Hsp33 is a redox-regulated chaperone that protects unfolding proteins during oxidative stress, and this version comes from Betaproteobacteria. The site spans a face of β-strands, a helical region and nearby cysteine-bearing segments.

The target sequence: MQERNRFKLVENTLQRFLFEHSNIRGEIVSLDSSWKSVLARRNYPPSVRKLLGEITAATALLSATIKLDGTLSIQFKGQSALLLLLAETSGKSSFRSTAKWRDNKELAEPNVNLLAQGTLAVTITPKKSGQAYQGLVNVDSDSIQKSLEEYMQQSEQLTTRLWLASNDQKATGILLQKLPMEHRDVSDDWHRITTLASTVTNEELLTLDFETILKRLFHEETIRVFEENPVIFSCSCSENRTEGMLQSLGESEVRAILSEEGNVNITCEFCGKNYIYSSSGIDRIFSNESRESTRKTHGFIN

The starting binder, a 79-residue miniprotein: MITLEDILDIKDEEEIRKAIEKFAEKHGWTLINFDGFLTLFDTEVGFFVTIEFDDDDGKIKVTYYLPNGSRIEKEYKLK

Predicted starting complex, target first:
Amino acid sequence: MQERNRFKLVENTLQRFLFEHSNIRGEIVSLDSSWKSVLARRNYPPSVRKLLGEITAATALLSATIKLDGTLSIQFKGQSALLLLLAETSGKSSFRSTAKWRDNKELAEPNVNLLAQGTLAVTITPKKSGQAYQGLVNVDSDSIQKSLEEYMQQSEQLTTRLWLASNDQKATGILLQKLPMEHRDVSDDWHRITTLASTVTNEELLTLDFETILKRLFHEETIRVFEENPVIFSCSCSENRTEGMLQSLGESEVRAILSEEGNVNITCEFCGKNYIYSSSGIDRIFSNESRESTRKTHGFIN
Amino acid sequence: MITLEDILDIKDEEEIRKAIEKFAEKHGWTLINFDGFLTLFDTEVGFFVTIEFDDDDGKIKVTYYLPNGSRIEKEYKLK
């Protein structure tokens, strides 16, 4: 009879853990069906998919370290075939991600650094205060995780390490972070524990469950593991927000899009719901703006 | 009501940048400034726009990235 542990494969979850004798916390994330939902929306070239999966897993991990209720957004602006990467979380357990690229042979070149001379932007937007905080980092390596580790050290003063992997089935990763604690002499623990974590392979991250990974990396450490938290696509998009966005762009801009595309097609990045506006729909939207403008005068008697 | 189209028709680059910041805040759109290259999007819909100021030509290059992977490019005059 097979044990049930092998079927406790984590799906779309994040699990936090703590080293009991060290001022170090950890997180491990696996995005399975949620990651496949991202991939179903576009045919990503493999090199773009890899980087998008890495930034997506990293965004989920970093978002869980934030105590504020709000949005964490990480964007990469490229200078080559990879134009843009976007990963964003909202609240505790929802995310979106997407990429933009120019189809050319750089995408298939094995030694081309698609991140070269690019910029990462990290944005934290609290829901209640409305003031966004942004930090930018120039990318001078071929590594999303190294760039984000540098950002965390320099801009947040939080010593952080990341290990990220992705394929067409999963986006996964591990985060370790030094806690800002009393000045105890535990600096050797960080080096030891990150050295152990660095033995993890992409194959292990992509194929093993959390318990198996943590045992293989840290079997001599005492770890407290917390409840798993779901990481899913969730959405509260609405027709009112979509129409308001179109009105805000301006009628001339929206009609230029309509003329080029035949329809104005807006897809929610979180849930994939399509809002399709034909010429008559656009006529209505901008007639509604006019009517909303005159509602205060509906009592006209003159 | 001030629209993005109205903002992009302003003559002064610095006023355009300030107006875009206020516009994004007012409408709940996310704005990221990559040292003068702007990205602007609504987190509830798949709308994404990039805005690049071309000082050499006195132009603003705007790219609308549609969810289906298409893009539409437009130019506006500074000044």

Every structure here, and every gain, loss or tie, is computed rather than measured.

## Binder Phe48

How does F48N rate as a change to binding? Harmful, the model predicts. In the binder's third strand, Phe48 rests against the target's Leu84, while asparagine leaves no reliable placement of the binder. A small polar amide is probably a poor partner for leucine. We keep Phe48.

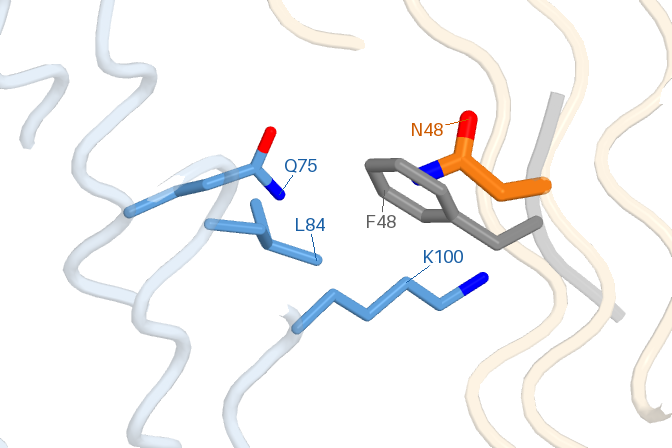
F48N near target Gln75, Leu84 and Lys100, with the old side chain gray, the new one orange and target residues blue. Here and below, any dashes link polar atoms that lie close in one sampled model; the text goes by what most predictions agree on, which may be fewer bonds.

## Binder Thr43

Does T43S improve the fit to the target? Yes, predicted binding improves. This loop position trades contact with the target's Glu88 for a backbone hydrogen bond to Arg96. Nearby, binder Phe41 meets target Phe270, and binder Val45 pairs backbones with target Glu269. Dropping threonine's methyl may let the loop settle differently. T43S becomes the best design so far.

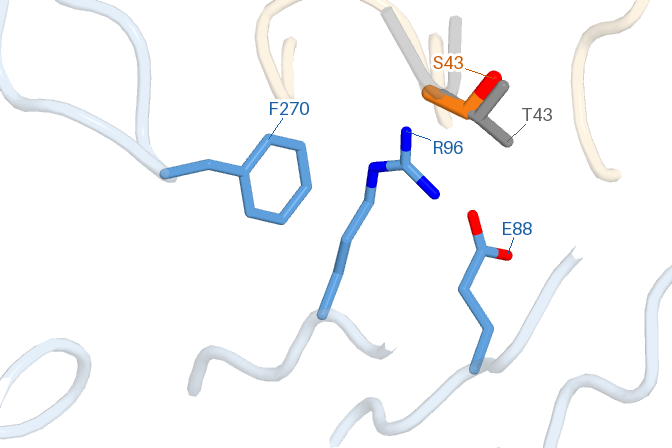
T43S with target Glu88, Arg96 and Phe270.

## Binder Leu31

How does binding shift, if at all, with L31I? Downward, by prediction. Leu31, in the first strand, hydrogen-bonds through its backbone to the target's Gln134. With isoleucine, the binder's position becomes uncertain. Branching next to the backbone may be awkward here, though the contacts don't establish that. Leucine stays.

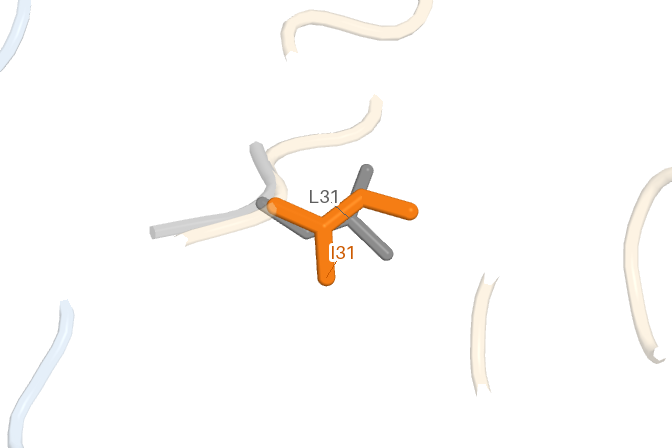
L31I, with no target residue close enough to draw.

## Binder Ile32

How should we rate I32M? Beneficial for binding, most likely, says the model. Methionine keeps isoleucine's contacts with target Gln75 and Ala121 and extends to Ser73, Thr123 and Gln134. Its longer, flexible chain seems to cover the strands better, although binder Leu31 loses its hydrogen bond. I32M joins T43S in the best design so far.

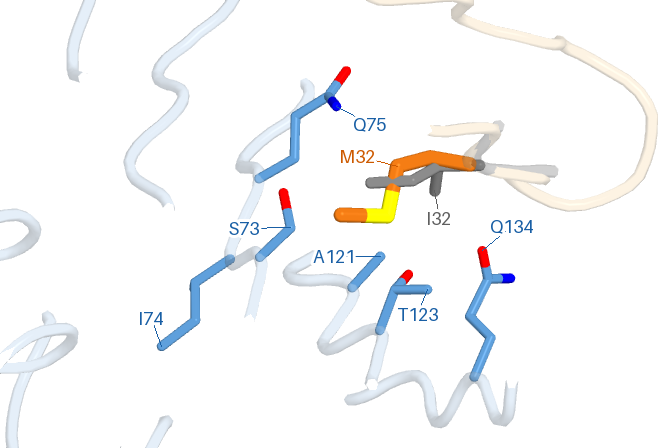
I32M among target Ser73, Ile74, Gln75, Ala121, Thr123 and Gln134.

## Binder Leu4

Does L4I make a better match? No, predicted binding is about the same. In the first helix, either residue touches target Leu249 and forms a backbone hydrogen bond with Ser248. Similar hydrophobic bulk apparently does the same job, and we keep leucine.

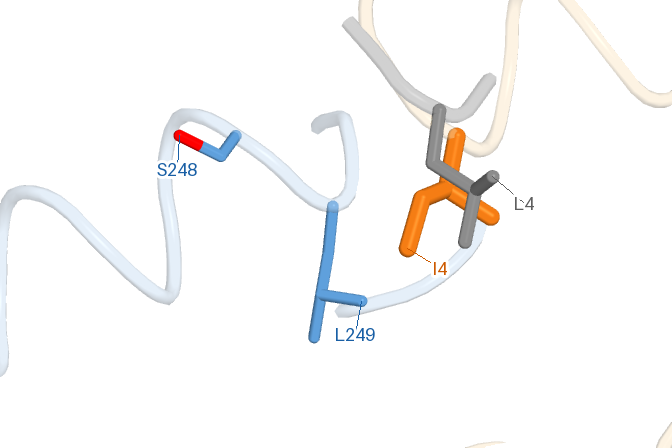
L4I beside target Ser248 and Leu249.

## Binder Glu5

Which way does E5L move binding? Downward, in the model. Glu5, also in the first helix, hydrogen-bonds to the backbone of target Leu249, Glu251 and Ser252. Leucine only leans against Glu253. Its side chain cannot accept hydrogen bonds, which probably explains the loss. Glutamate stays.

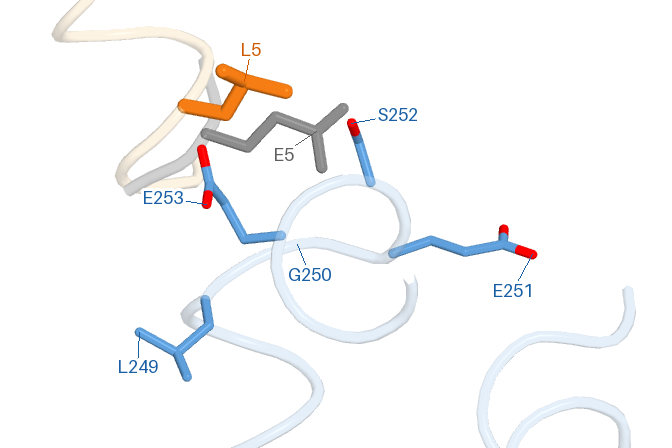
E5L alongside the target stretch from Leu249 to Glu253.

## Binder Leu31 again

What is the verdict on L31V? Very harmful to predicted binding. Leu31 now only grazes target Thr123 and Gln134, yet valine leaves no dependable model of the complex. Like isoleucine, valine branches next to the backbone, which might disturb the binder's own structure. Leucine remains.

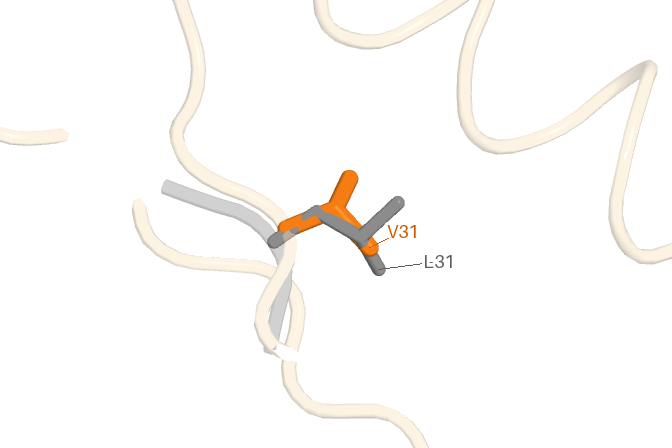
L31V, with no target residue within drawing range.

## Binder Phe41

Does F41W improve complementarity? No, computed binding is essentially unchanged. From the second strand, phenylalanine contacts target Leu86, Glu88 and Thr98, and tryptophan adds Ala87 and Arg96. But binder Val45 loses its backbone pairing with target Glu269, among other changes, so gains and losses may cancel. We keep Phe41.

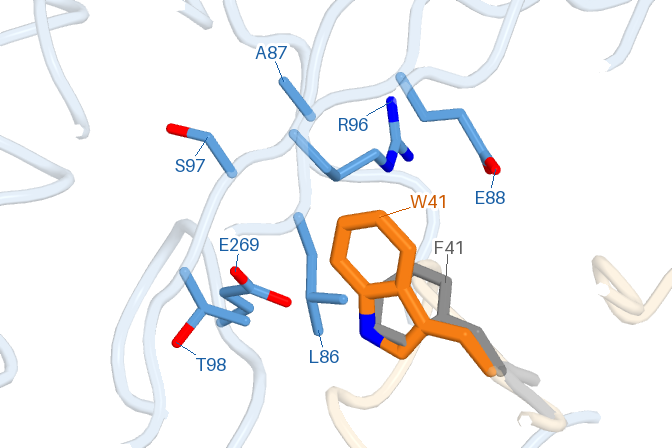
F41W with target Leu86, Ala87, Glu88, Arg96, Ser97, Thr98 and Glu269.

## Binder Asn68

Does binding move with N68T? It is predicted to fall sharply. This loop asparagine just brushes the target's Glu261, yet threonine leaves the binder without a convincing placement. So faint a contact doesn't explain the result. Asparagine may allow a backbone turn that threonine resists, and it stays.

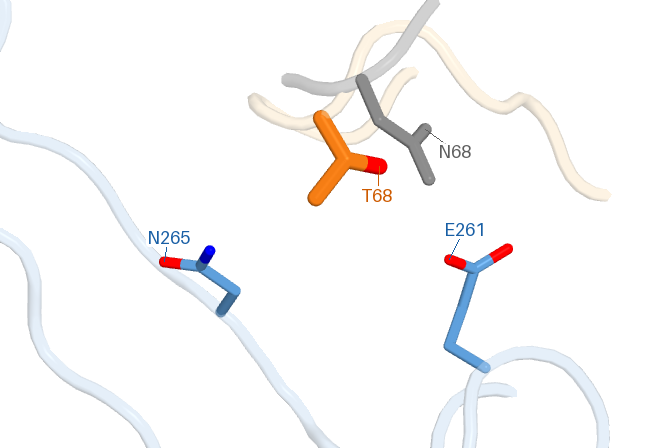
N68T near target Glu261 and Asn265.

## Binder His27

How does H27W rate? Highly beneficial for predicted binding. Histidine in the second helix touches target Ser248, and tryptophan covers Gln247 too. Binder Trp29 gains a hydrogen bond to Ser248, while binder Val45 and Phe47 reach target Cys268 and Leu258, respectively. Some contacts elsewhere disappear, but the broader ring seems to seat the binder better against this helix. H27W enters the best design so far.

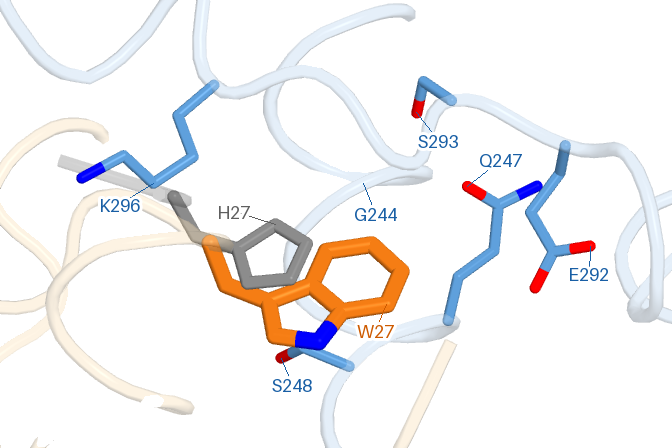
H27W with target Gly244, Gln247, Ser248, Glu292, Ser293 and Lys296.

## Binder Glu25

Does E25F improve the interface? No, modelled binding worsens. Glu25, in the second helix, has no lasting target contact, whereas phenylalanine reaches Phe300 at the target's tail. The added contact doesn't explain the decline, though a largely exposed position may favor a charged residue. We keep glutamate.

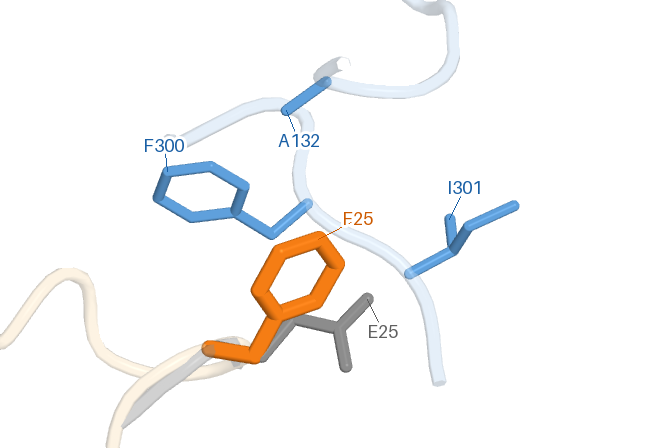
E25F near target Ala132, Phe300 and Ile301, with the old binder overlaid on the new pose.

## Binder Glu44

How does binding shift with E44N? It hardly shifts, by prediction. This loop glutamate forms a salt bridge with target Arg241 and a hydrogen bond with Ser236. Asparagine swaps these for hydrogen bonds to Thr242 and the Ser238 backbone, while keeping the backbone bond to Arg96. One polar network apparently substitutes for another. Glu44 stays.

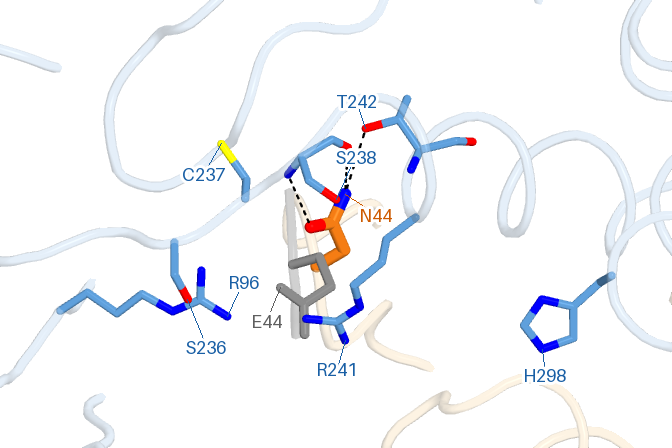
E44N among target Arg96, Ser236, Cys237, Ser238, Arg241, Thr242 and His298.

## Binder Trp29

How should we judge W29Y? Neutral for binding, most likely, in the model. Both loop residues hydrogen-bond to target Ser248, but tyrosine gives up contact with Met245 and Leu249. New bonds elsewhere, including binder Thr30 to target Glu88, may compensate. We keep tryptophan.

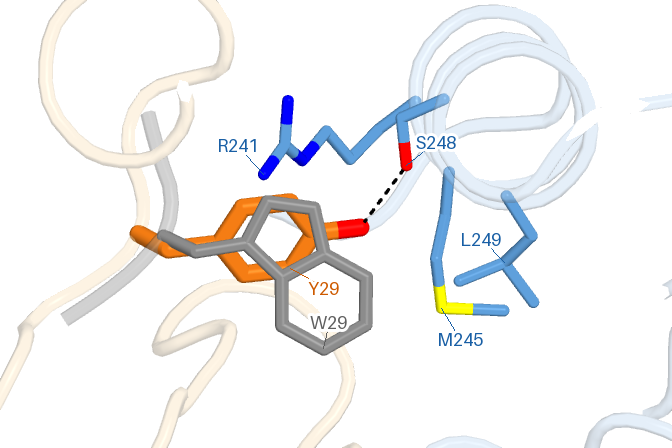
W29Y with target Arg241, Met245, Ser248 and Leu249.

## Binder Ser70

Does S70R complement the target better? No, predicted binding worsens. Serine in the fifth strand makes no stable target contact, while arginine forms a salt bridge with Glu261. However, binder Val45, Phe47 and Tyr64 lose their respective contacts with target Cys268, Leu258 and Ile257. That hydrophobic contact is probably worth more than the charge pair. Serine stays.

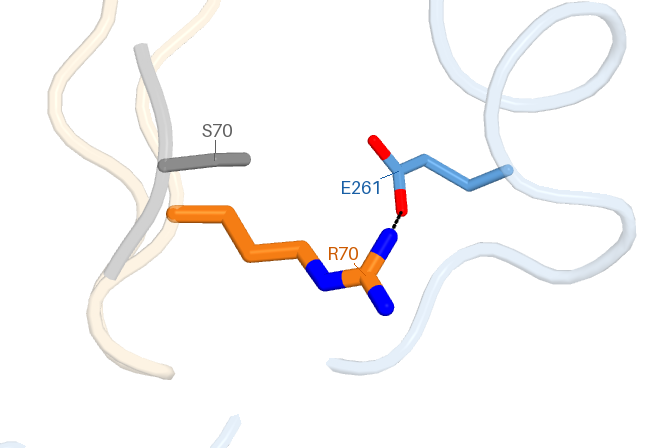
S70R beside target Glu261.

## Binder Asp42

Where does D42T take binding? Steeply downward, the model predicts. Asp42, in the second strand, lies against target Met245, whereas threonine hydrogen-bonds to Gln75. The binder repositions, and its Phe34 loses target Gln75 and Ala121 while its Met32 loses Ser73. That disruption probably outweighs the new bond, so we keep aspartate.

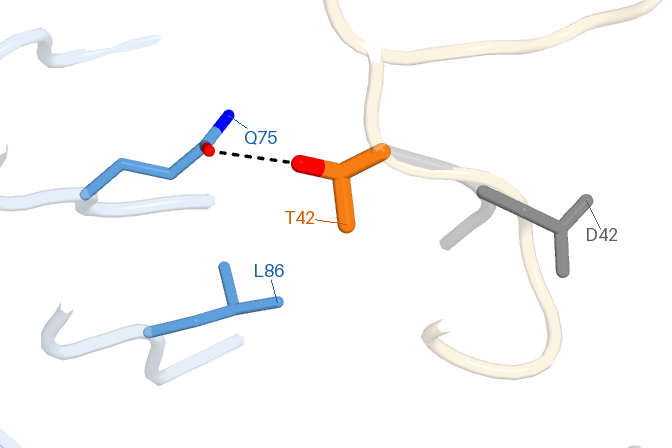
D42T with target Gln75 and Leu86, the old binder overlaid on the new pose.

## What this target wants

The best design overall is H27W/I32M/T43S, with a confidently modelled interface and far better predicted binding than the start.

Its sequence: MITLEDILDIKDEEEIRKAIEKFAEKWGWTLMNFDGFLTLFDSEVGFFVTIEFDDDDGKIKVTYYLPNGSRIEKEYKLK

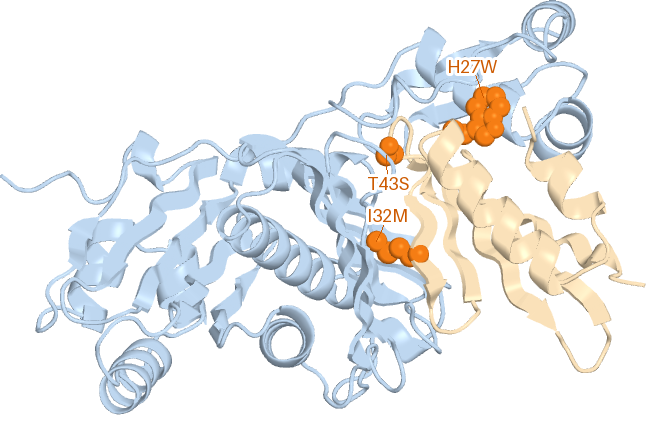
The final complex, with the target pale blue, the binder pale orange and the mutated side chains as orange spheres.

Against the target's strands, the predictions favor hydrophobic coverage: binder Met32 over Gln75 and Ala121, Phe48 on Leu84, and a large aromatic at position 41 on Leu86. The target's helical region takes binder Trp27 against Gln247 and Ser248, with tryptophan or tyrosine at position 29 and leucine or isoleucine at position 4.

Polar residues matter too. The predictions favor binder Glu5 for bonding to the target's backbone, a small serine at position 43 beside target Arg96, and glutamate or asparagine at position 44.

They disfavor β-branched replacements at binder positions 31, 42 and 68, even where the original residue makes little contact. They also caution against adding a peripheral contact, as E25F and S70R do, without checking what happens to the rest of the interface.